# Designing a minibinder against a Leptospira tetratricopeptide repeat protein

Our target was a tetratricopeptide repeat protein from Leptospira, or possibly one domain of it.

Target sequence: MLSGPLRSETSPKSLLETQAENLLRIAEEAYKDRKFHKSIEEIKSFLILYPFSKSKNRAYEVLKNNYSRLGRPEKVLEISLRQYAEEPTSTLGLNSYFEAGKLYLEIGEEEKAKKVFQSICSQSFSRELAEKASLELSEWEILTGSKSEIQECAEK

Starting minibinder: NGDELVPVSEAVDLLHSLYPKFTKENLKVQVLFYAKANGIIVEDDEMTKDDYIETYKSLKSFLD

The structures were all predicted, and every verdict on binding was computed from their interfaces rather than measured.

## The binder's loop at position 22

We began with F22Q, which was predicted to be severely damaging. In the starting binder, F22 sat in a loop and rested against S45, I48 and L49 of the target. With glutamine there, the complex could not be modelled reliably. That patch is largely hydrophobic, and a polar amide was probably a poor substitute for the ring.

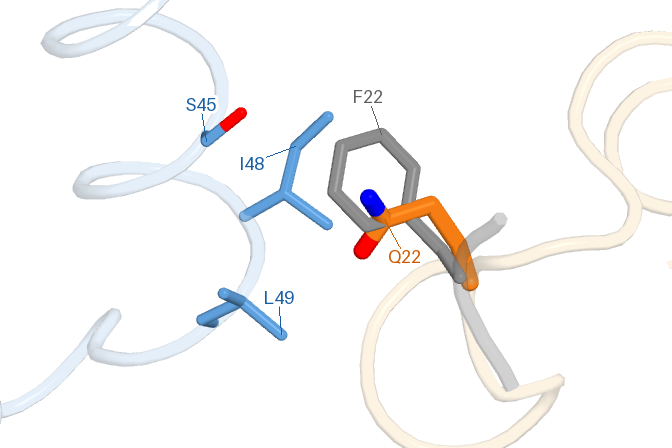
F22Q near target S45, I48 and L49, with the old side chain in gray, the new one in orange and target residues in blue. Only one of the repeated predictions is pictured each time, with dashes for its possible hydrogen bonds; the text follows the consensus of the predictions, so the two can differ.

Would another hydrophobic residue do? F22L was also computed to be highly unfavorable, and left the binder's placement uncertain. Leucine is nonpolar but smaller and branched, so the patch seemed to need the size or flat face of phenylalanine as well.

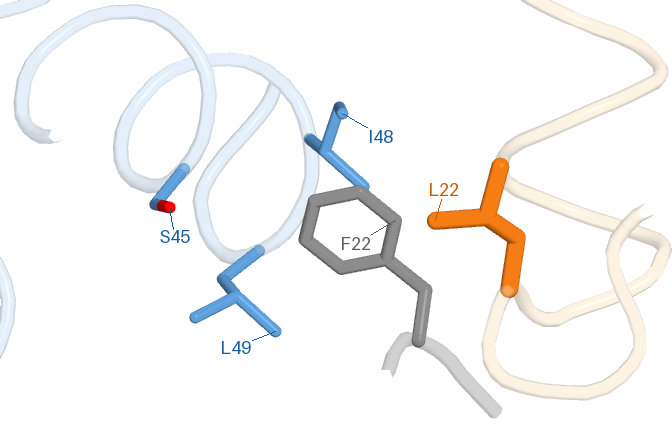
F22L beside target S45, I48 and L49.

With F22T, the modelled interaction again got much weaker, and no convincing arrangement emerged. Short and partly polar, threonine presumably could not cover the target's I48 and L49 as the ring had. The starting sequence remained the working design.

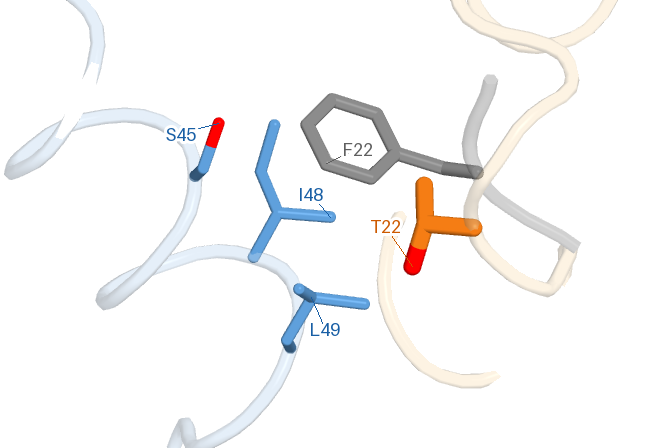
F22T with target S45, I48 and L49.

## Along the binder's second helix

L27A was expected to hurt badly. Yet L27 had made no consistent contact with the target, so the contacts do not explain why the alanine design had no dependable binding geometry. The leucine may have supported the binder's own fold.

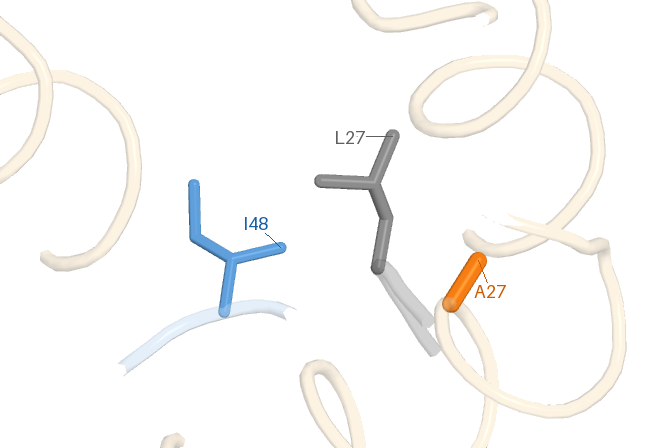
L27A and target I48.

Farther along the helix, A37S was predicted to be advantageous. Alanine had only grazed the target's A85, whereas serine settled against both A85 and E86. A slightly larger, polar side chain plausibly suited a spot beside a glutamate, although no hydrogen bond appeared. The binder with A37S became the working design.

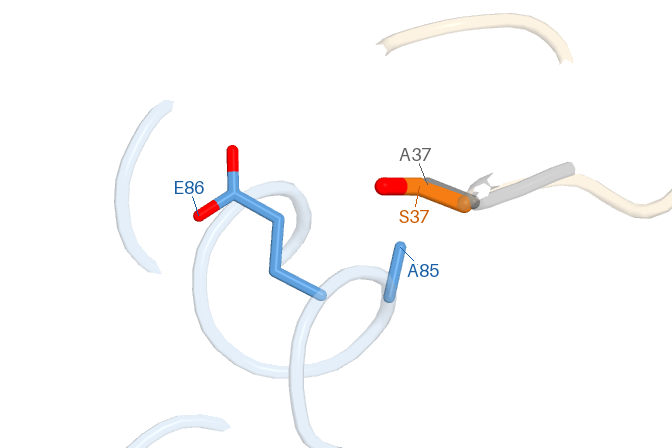
A37S next to target A85 and E86.

N26Q was predicted to be tolerated, with no real gain. Asparagine had leaned on the target's I48, and the longer glutamine merely brushed I48 and L49. Keeping the amide while loosening that contact apparently cost little. The working design kept N26.

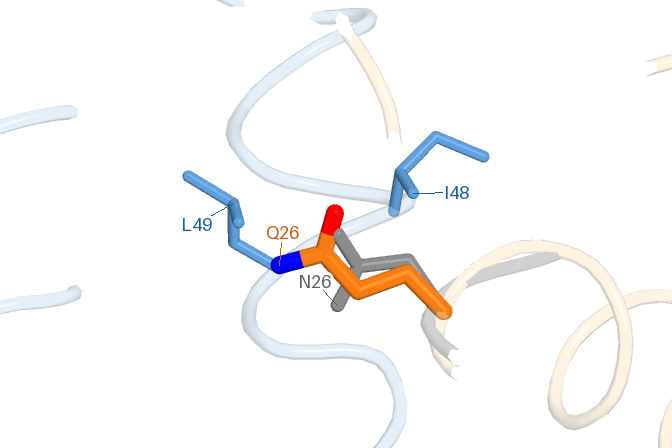
N26Q alongside target I48 and L49.

## Polar side chains on the third and second helices

For S61I, the computed result was strongly unfavorable. S61, in the binder's third helix, had formed a hydrogen bond with the target's E78 and another, involving backbone, with K75. The isoleucine design could not be placed with any certainty. It likely suffered from losing the hydroxyl and pushing a bulky hydrocarbon toward charged residues.

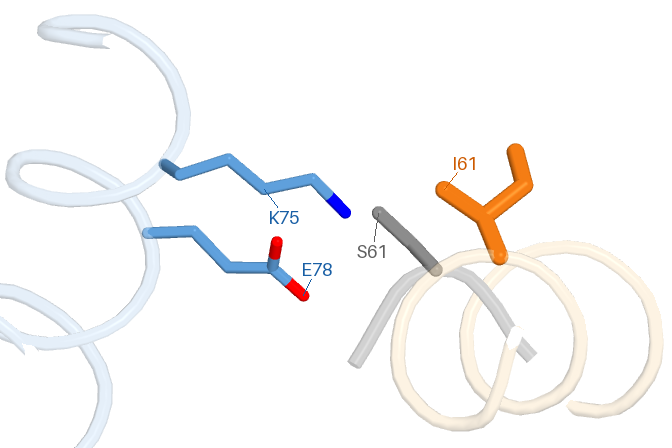
S61I with target K75 and E78.

Back on the second helix, N26L made the modelled interaction far weaker, leaving no trustworthy complex. You might have expected leucine to suit the target's I48, which asparagine had touched. But glutamine had been tolerated here, suggesting that polarity mattered more than that contact, perhaps for the local shape of the binder.

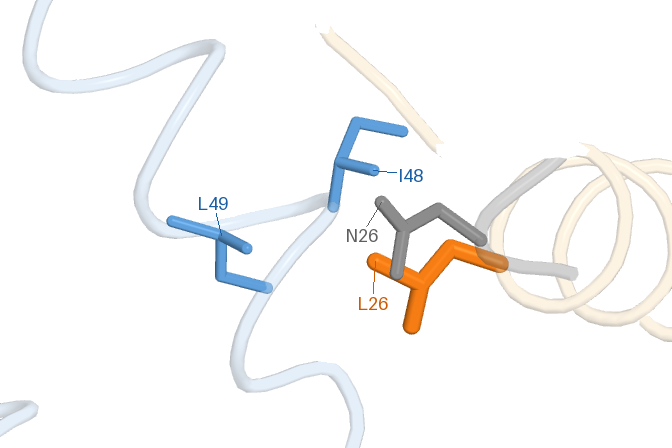
N26L near target I48 and L49.

## The second helix and the loop before it

Y34W was computed to be about neutral. Tyrosine had had no lasting contact with the target, while the larger tryptophan lay against R82, which also gained a hydrogen bond from the binder's S37. However, binder V29 lost touch with target P51, and binder F62 with R82. The gains and losses may have cancelled, and the replacement was not kept.

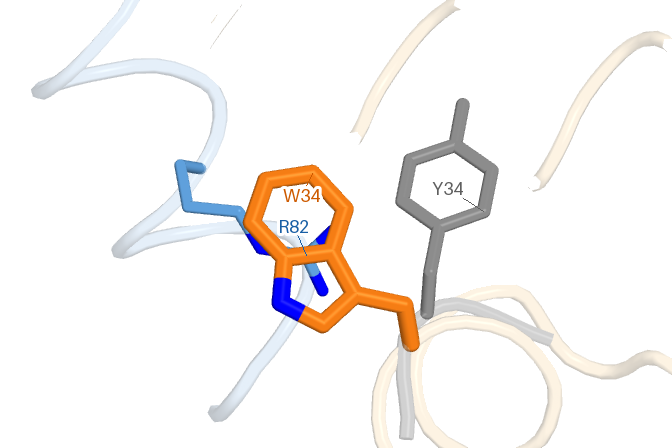
Y34W and target R82.

F22T came up again, this time with A37S in place, and was once more predicted to be very damaging. Phenylalanine had been covering the target's S45 and I48, and with threonine the docking became uncertain. The gain at position 37 evidently could not make up for the missing ring.

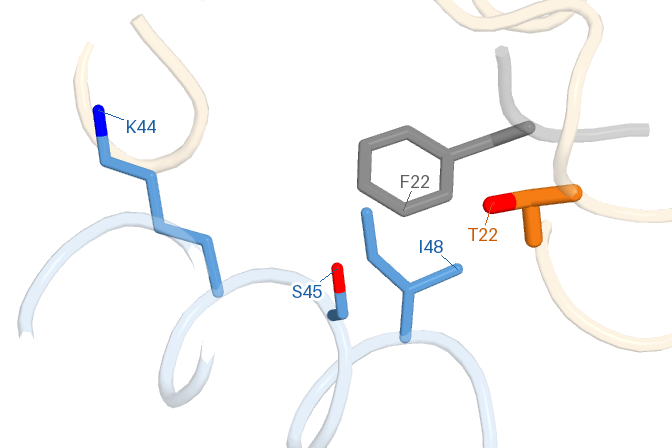
F22T among target K44, S45 and I48.

S37H left the modelled interaction essentially unchanged. Histidine met the target's A85 and E86, just as serine had. So there seemed to be room for a larger polar residue, but no reward for it, and serine stayed.

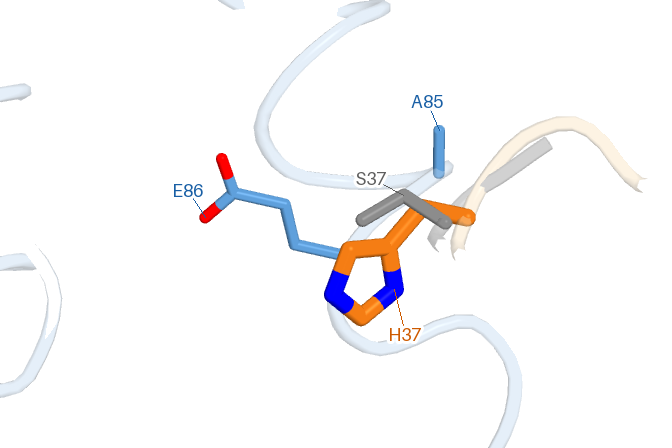
S37H beside target A85 and E86.

Q30F was expected to hurt a great deal. Glutamine had lain against the target's I48 while making a hydrogen bond to the backbone of L47. Phenylalanine gave no credible model of the complex. Its ring cannot supply that bond, and it may also have been too bulky so near the target's main chain.

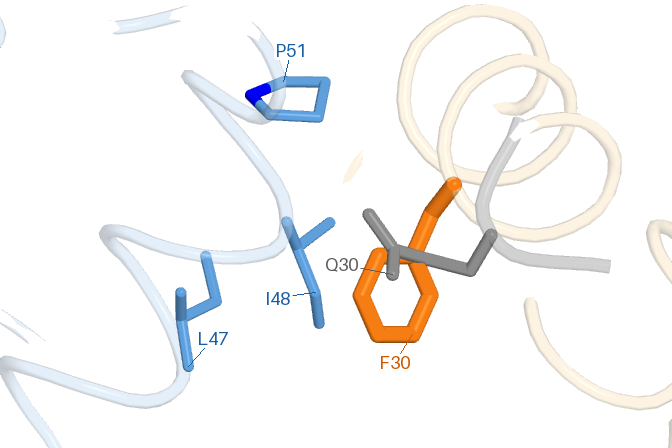
Q30F with target L47, I48 and P51.

## The end of the binder's third helix

With F62G, the predicted damage was severe. In the working design, F62 nestled against the target's L47, I79 and R82, with a backbone hydrogen bond to E78. The glycine design had no well-defined position on the target. Removing the side chain presumably emptied this site, and glycine tends to destabilize helices too.

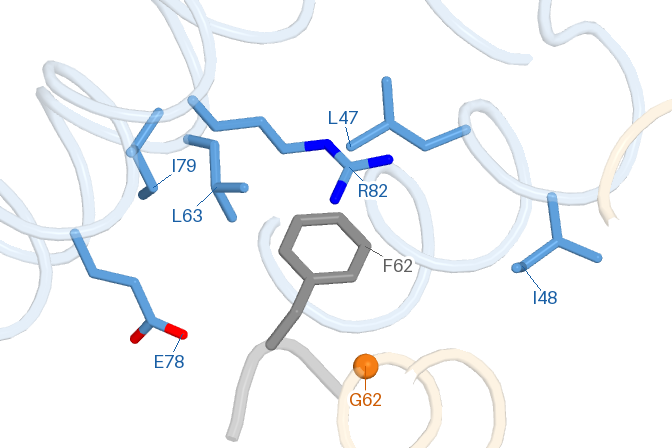
F62G amid target L47, I48, L63, E78, I79 and R82.

F62S was likewise computed to be very unfavorable, again without a reliable structure for the pair. A small polar side chain could hardly replace the ring's contact with the target's L47 and I79. Together, these designs suggested a need for hydrophobic bulk, and F62 stayed in place.

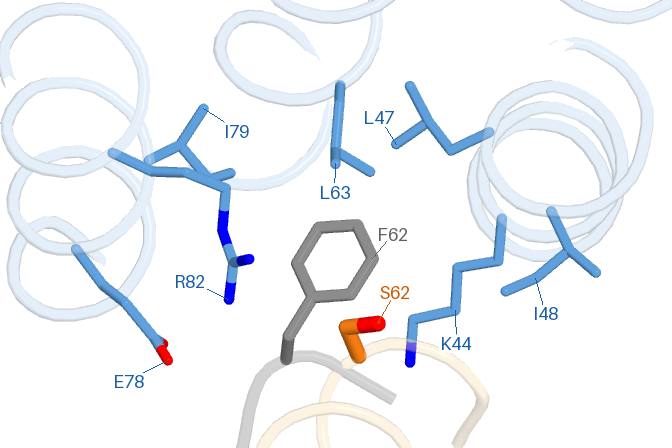
F62S with target residues including L47, L63, E78, I79 and R82.

## The middle of the second helix

With Q30N, the modelled interaction got stronger. Asparagine kept glutamine's contact with the target's I48, but the hydrogen bond moved from the backbone of L47 to that of I48. The binder's V29 also lost its contact with target P51. Given the result with phenylalanine, this position appeared to favor an amide, with the shorter one fitting better. The working design now carried A37S+Q30N.

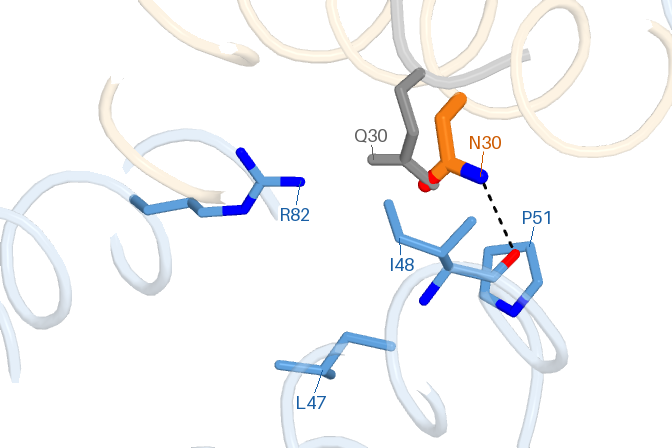
Q30N near target L47, I48, P51 and R82.

L32I, conservative as it looks, was predicted to be heavily damaging. Neither side chain made steady contact with the target. Elsewhere, binder Y34 came to rest on target R82, while binder F62 lost its backbone hydrogen bond to E78. Isoleucine branches closer to the backbone and may have shifted the helices, though these contacts hardly account for so large an effect. Leucine was retained.

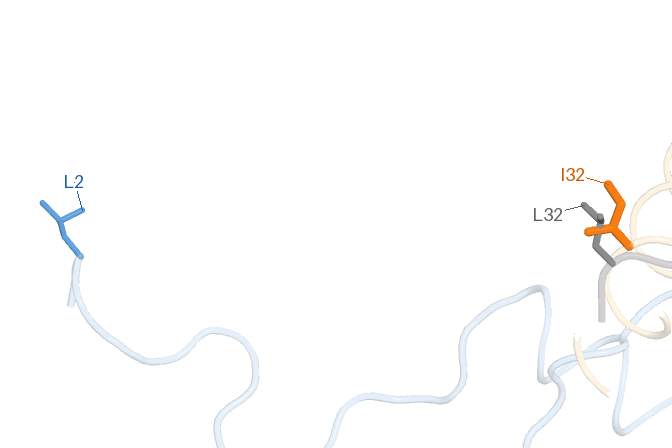
L32I and target L2.

## The site around target L47 and R82

F62L was computed to be strongly favorable. Phenylalanine had touched the target's L47, L63, I79 and R82, with a backbone hydrogen bond to E78. Leucine kept only L47 and R82, while the binder's neighboring L63 gained contact with target K44.

Why would less contact be expected to help? The contacts alone do not settle it. Unlike glycine or serine, leucine preserved hydrophobic bulk, and its smaller size may have let the end of the helix sit more comfortably. This replacement was carried forward.

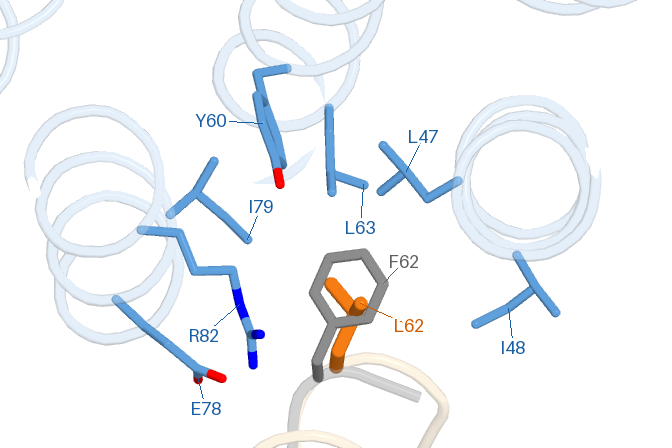
F62L among target residues including L47, L63, E78, I79 and R82.

## What this target wants from a binder

The best design overall was A37S+Q30N+F62L, whose modelled interaction was much stronger than that of the starting binder, with a confidently predicted interface.

Final sequence: NGDELVPVSEAVDLLHSLYPKFTKENLKVNVLFYAKSNGIIVEDDEMTKDDYIETYKSLKSLLD

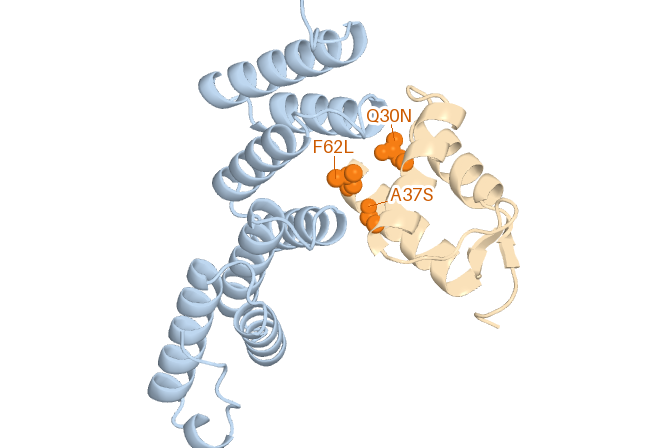
The whole final complex, with the target in pale blue, the binder in pale orange and the side chains that differ from the start as orange spheres.

The predictions favored hydrophobic side chains of particular shapes at binder positions 22 and 62. At 22, phenylalanine over the target's S45, I48 and L49 outperformed every alternative tried. At 62, leucine against the target's L47 and R82 did better than phenylalanine, and both did far better than glycine or serine.

They also favored well-placed polar groups on the binder: asparagine at 30 bonding to the backbone of target I48, serine at 61 bonding to target E78, serine or histidine at 37 beside target E86, and an amide at 26.

Other contacts completed the final model, though no replacement tested them. Binder V29 and F33 lay against target F52, with F33 also touching E86, and binder L63 rested on target K44 and I48. Hydrogen bonds joined binder K21 to target S45, binder S58 to target R82, and binder L63 and D64, through backbone, to target K44.

What should you avoid? The predictions argued against shrinking the ring at 22, putting a tiny residue at 62, or introducing bulky hydrophobic side chains at 26, 30 and 61. They also favored leaving the binder's L27 and L32 alone, since replacing either was computed to be highly unfavorable even though neither steadily touched the target.